Nanobody variants against an archaeal DUF2110 family protein

The starting design is a nanobody (VHH) modelled with all three CDR loops against its target, a DUF2110 family protein from Archaea.

Target sequence: MENVYYFEEKERKDVIKILESEQDDFFKRMGFTVRESDLLGSVRKGYFLYLKANSEELDRAEKKLEGLALKKLMGEEKKIISAAFAREEENAACGMGMIFG

Starting nanobody: QWQLVESGGGLVQAGGSLRLSCTASGRTFSSYLFGWYRQTAGNEREWVAYITSLGSTYYADSVKGRFTISRDNAKNTVYLQMNSLKPEDTAVYYCAAGGGIGGRRGNEEQYDSWGQGTPVTVSS

Numbering is sequential along each chain, with no antibody scheme. CDR2 lies against the target helix carrying Glu62, Lys63 and Glu66. CDR3 pairs its backbone with the following target loop at Leu70 and Lys72, while CDR1 rests on target Met74. All structures and outcomes are computed rather than measured, with each change's effect inferred from how a prediction rates the interface. Each round is compared with the baseline, the best design so far.

1. Q: What does Thr52Asn do in CDR2? A: Predicted affinity falls sharply. Thr52 hydrogen-bonds to target Glu66 and sits against it, whereas the Asn variant has no reliable placement. Asn can also donate hydrogen bonds, so its different reach and shape may be the problem.

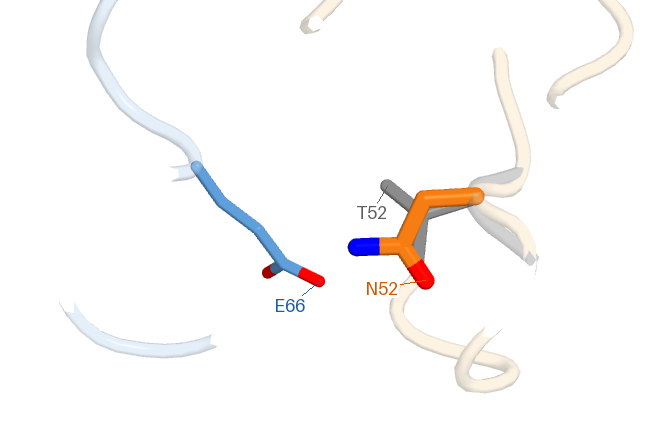
Thr52Asn is overlaid on the baseline pose near target Glu66, with the old side chain gray, the new orange and target residues blue. In every panel, a dashed line is a polar contact in that particular model; a bond that most other predictions lack is treated as absent in the text.

2. Q: How does Gly99Thr in CDR3 fare? A: It is expected to enhance affinity and joins the baseline. Thr99 keeps glycine's backbone hydrogen bond to target Lys72 and adds contact with target Met74, whose nonpolar side chain suits threonine's methyl group. Binder Gly103 also gains a backbone hydrogen bond to target Glu66, suggesting a better-seated loop.

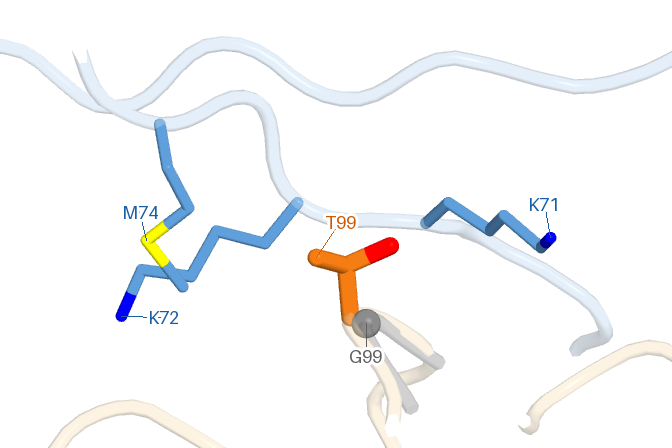
Gly99Thr is shown with target Lys71, Lys72 and Met74.

3. Q: What follows from Thr99Arg at the same position? A: Predicted affinity is much lower. Threonine's contacts with target Lys72 and Met74 give way to an uncertain pose. Arginine may be too long here, and its positive charge may sit poorly near the target's lysines.

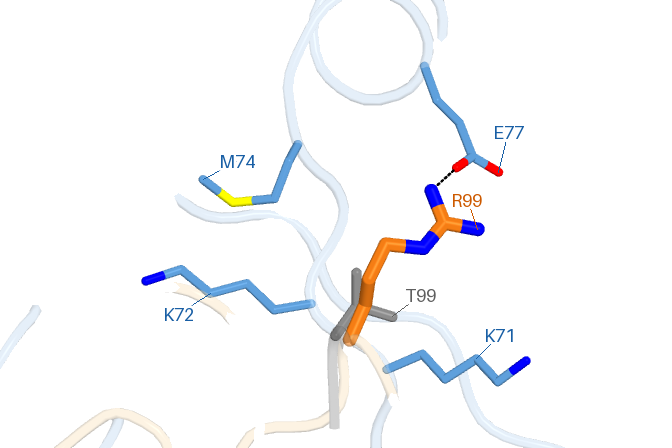
Thr99Arg appears with target Lys71, Lys72, Met74 and Glu77.

4. Q: What is the effect of Ser53Tyr in CDR2? A: The change is expected to reduce affinity greatly. Ser53 hydrogen-bonds to target Glu62, but with Tyr the prediction cannot settle on a complex. Both carry a hydroxyl, so the likely difficulty is the bulky ring, which holds that group much farther out.

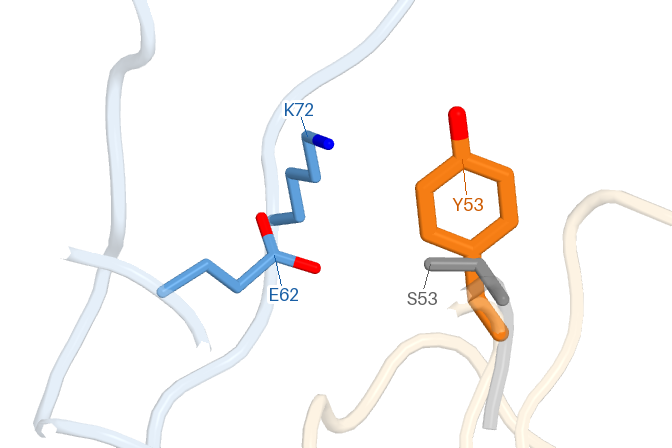
Ser53Tyr is drawn beside target Glu62 and Lys72.

5. Q: How does the design respond to Gly103Val in CDR3? A: Predicted affinity falls steeply. Gly103 bonds backbone to backbone with target Glu66, while the Val variant cannot be placed with confidence. Glycine allows backbone angles and close approaches that branched valine resists, and this loop probably needs that freedom.

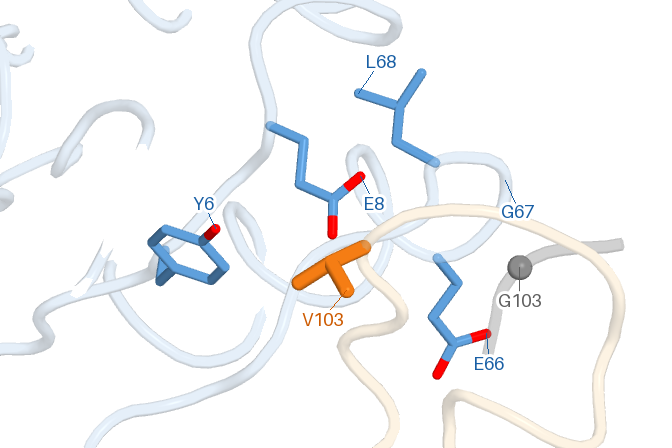
Gly103Val is overlaid on the baseline pose near target Glu66, Gly67 and Leu68.

6. Q: What happens with Thr52Ser in CDR2? A: Predicted affinity is far lower. Ser retains a hydroxyl that could bond to target Glu66 as threonine's does, yet no dependable pose emerges. Together with Thr52Asn, this suggests that threonine's branched shape matters, perhaps by supplying packing and orienting the hydroxyl.

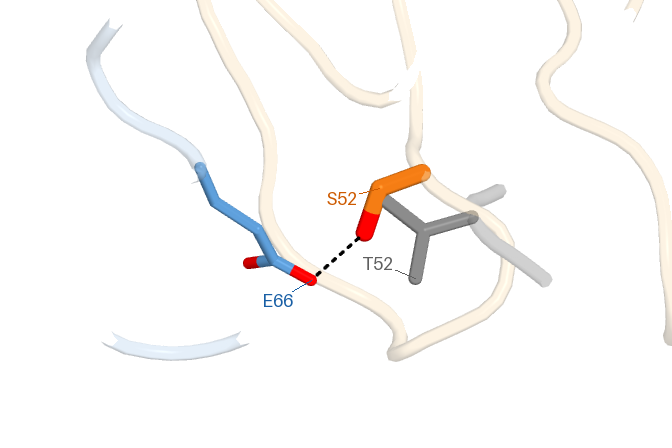
Thr52Ser is shown beside target Glu66.

7. Q: What does Ile101Gly do in CDR3? A: It is expected to reduce affinity severely. Ile101 nestles among target Tyr5, Glu62, Leu65, Glu66 and Leu70, and its backbone bonds to that of Leu70. With Gly the placement is uncertain, consistent with the loss of a hydrophobic anchor.

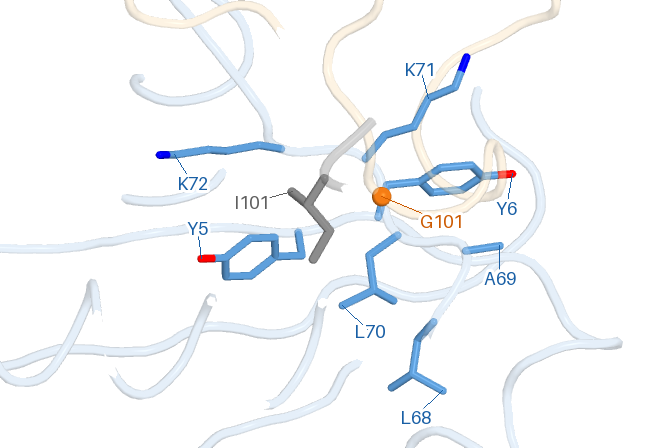
Ile101Gly is overlaid on the baseline pose near target Tyr5, Tyr6 and Leu68 through Lys72.

8. Q: How does Thr99His in CDR3 compare? A: Predicted affinity falls a long way. Thr99 meets target Lys72 and Met74, but the His variant yields no trustworthy contacts. Since Gly, Arg and His all trail Thr, the site seems to suit a side chain large enough to reach Met74 yet still compact.

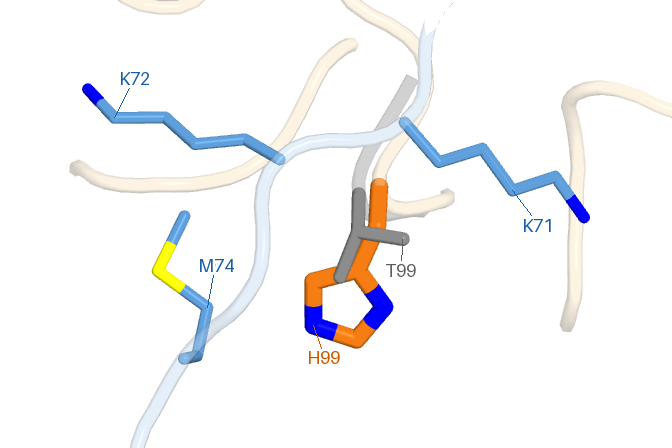
Thr99His appears with target Lys71, Lys72 and Met74.

9. Q: What comes of Gly100Trp in CDR3? A: Predicted affinity is much lower. Gly100 only grazes target Leu70 and Lys71, and Trp leaves the complex poorly defined. Both neighboring binder residues bond to the target backbone, so a large ring between them may disturb that pairing.

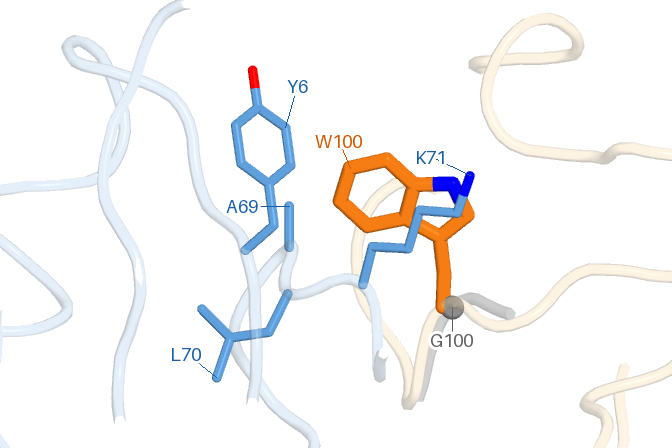
Gly100Trp is drawn with target Tyr6, Ala69, Leu70 and Lys71.

10. Q: What is the effect of Tyr32Leu in CDR1? A: Predicted affinity rises, and Leu32 joins Thr99 in the baseline. Tyr32 rests against target Met74, which the smaller Leu hardly reaches. Elsewhere, binder Gln110 gains a hydrogen bond to the backbone of target Leu70. The local contacts do not explain the gain, though removing the ring may let CDR3 settle differently.

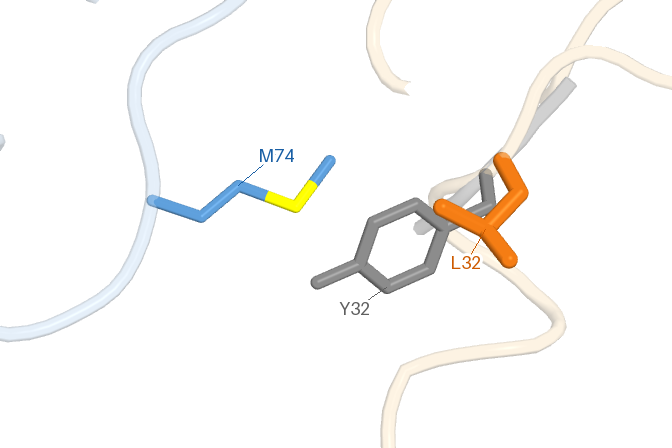
Tyr32Leu is shown with target Met74.

11. Q: How does Asn107Asp in CDR3 fare? A: It is expected to reduce affinity. Asn107 just brushes target Ala69, while Asp has no lasting target contact and the nanobody sits differently. The added negative charge might alter the loop, but so faint a contact leaves the cause unclear.

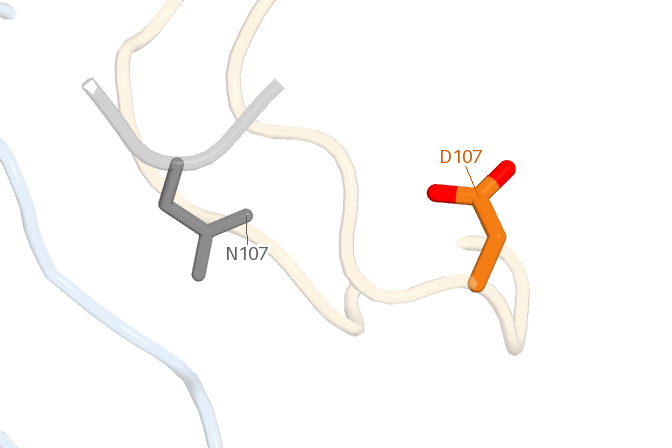
Asn107Asp is shown with the baseline overlaid on the variant's pose and no target residue close enough to draw.

12. Q: What happens with Tyr58Arg in CDR2? A: Predicted affinity is lower. Tyr58 hydrogen-bonds to target Glu66. In a different pose, Arg lies against target Lys10, bonds to its backbone and forms a salt bridge with target Glu11. These new contacts apparently do not make up for leaving the earlier arrangement.

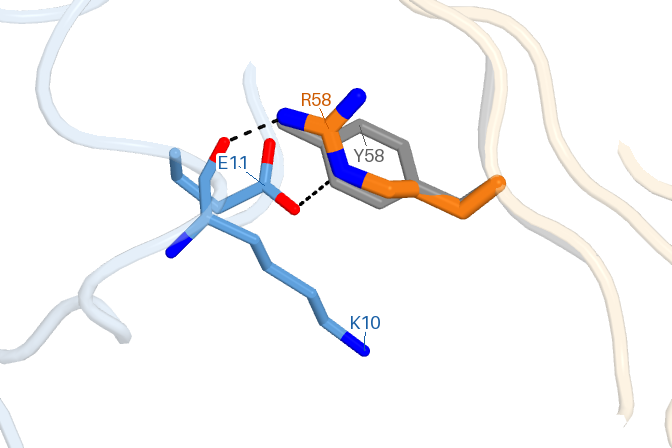
Tyr58Arg appears near target Lys10 and Glu11, with the baseline overlaid on the variant's pose.

13. Q: What does Arg104Gln do in CDR3? A: Predicted affinity falls. In the baseline, Arg104 forms a salt bridge with target Asp14. The shorter, neutral Gln finds no consistent partner and the pose shifts, suggesting that the charge pair helps orient the nanobody.

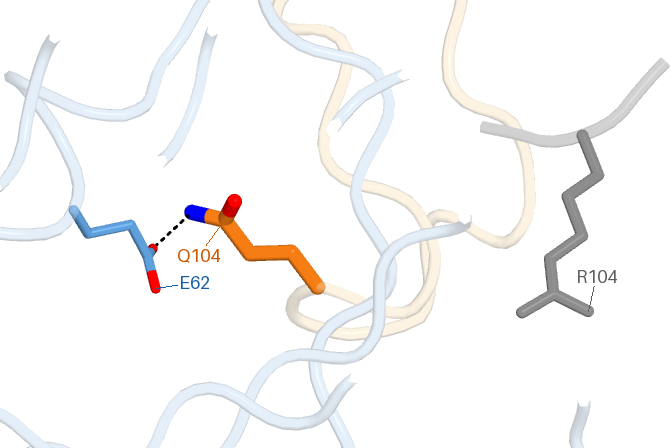
Arg104Gln appears near target Glu62, with the baseline overlaid on the variant's pose.

14. Q: How does Tyr58Asn in CDR2 compare? A: This change is expected to reduce affinity. Tyrosine's hydrogen bond to target Glu66 is lost, and Asn touches target Lys10 in an altered pose. Neither long Arg nor short Asn preserves that bond, so the rigid ring may be what positions a donor there.

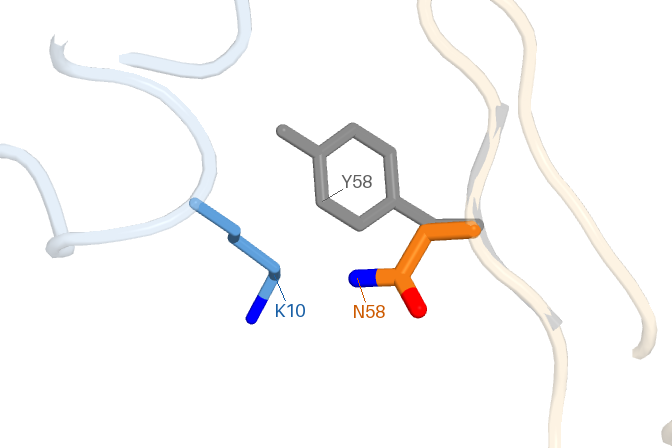
Tyr58Asn appears near target Lys10, with the baseline overlaid on the variant's pose.

15. Q: What follows from Gln110Tyr in CDR3? A: Predicted affinity is far lower. Gln110 touches target Ala69 and bonds to the backbone of target Leu70. Tyr bonds to the Ala69 backbone instead and spreads across Ala69, Leu70 and Lys71, while binder Gly103 loses its backbone bond to target Glu66. The ring may gain its broader contact by displacing the rest of CDR3.

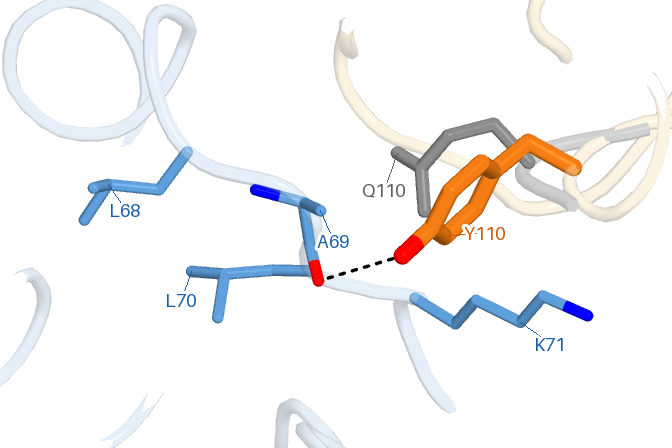
Gln110Tyr is drawn with target Leu68, Ala69, Leu70 and Lys71.

16. Q: How does the design respond to Glu109Trp in CDR3? A: Predicted affinity falls. Glu109 forms a salt bridge with target Lys10, despite lying near the like-charged target Glu8. Trp hydrogen-bonds to Glu8, keeps the backbone bond to target Lys71 and contacts target Tyr6, Ala69, Leu70 and Lys71. However, the salt bridge disappears, as do binder Gly103's bond to target Glu66 and binder Gln110's contacts with Ala69 and Leu70. Those losses plausibly outweigh the added packing.

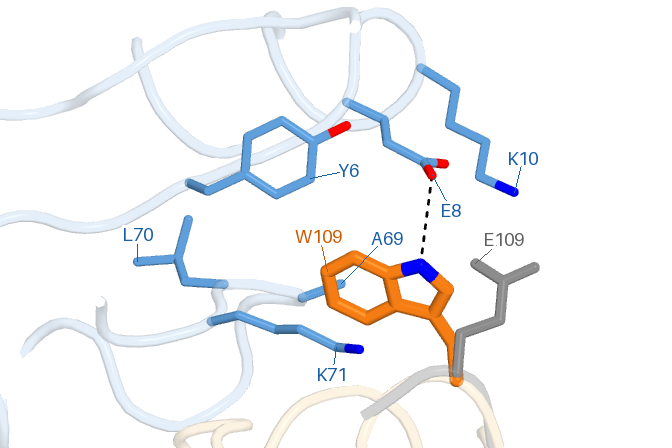
Glu109Trp is shown with target Tyr6, Glu8, Lys10 and Ala69 through Lys71.

The best design of the series carries Tyr32Leu/Gly99Thr. Its predicted affinity is much higher than the starting design's, and its interface is modelled with moderate confidence.

Final nanobody: QWQLVESGGGLVQAGGSLRLSCTASGRTFSSLLFGWYRQTAGNEREWVAYITSLGSTYYADSVKGRFTISRDNAKNTVYLQMNSLKPEDTAVYYCAAGTGIGGRRGNEEQYDSWGQGTPVTVSS

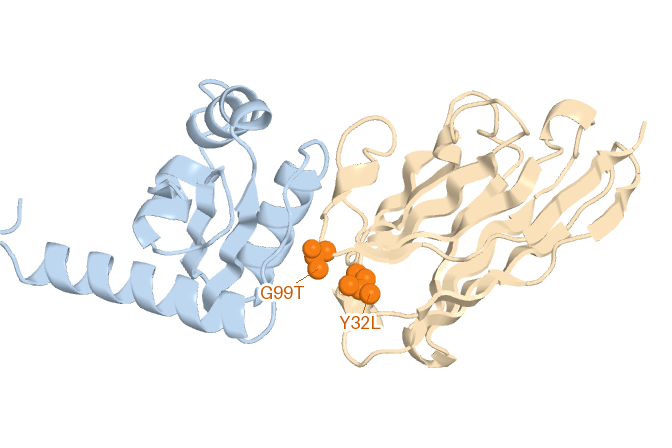
The whole final complex shows the target in pale blue and the binder in pale orange, with the Tyr32Leu/Gly99Thr side chains as orange spheres.

Against this target, the predictions favor a CDR3 that pairs its backbone with target Glu66, Leu68, Leu70 and Lys72. On the binder, that calls for compact Thr99 beside target Met74, hydrophobic Ile101 as the apparent anchor, and glycine at 100 and 103, with Gln110 also reaching the target backbone. Binder Arg104, Glu109 and Asp112 supply opposite charges to target Asp14, Lys10 and Lys71, respectively, although Asp112 is never varied.

Along the target helix, the predictions favor well-placed binder hydroxyls: Ser53 for target Glu62, and Thr52 and Tyr58 for target Glu66. Binder Leu54 and Ser56 also contact this helix but are untested. In CDR1, Leu is preferred to Tyr at 32. The changes to avoid are bulky side chains at binder positions 53, 99 and 100, branching at 103, a negative charge at 107, and aromatic rings at 109 or 110, which add local contact in the models but cost hydrogen bonding elsewhere in CDR3.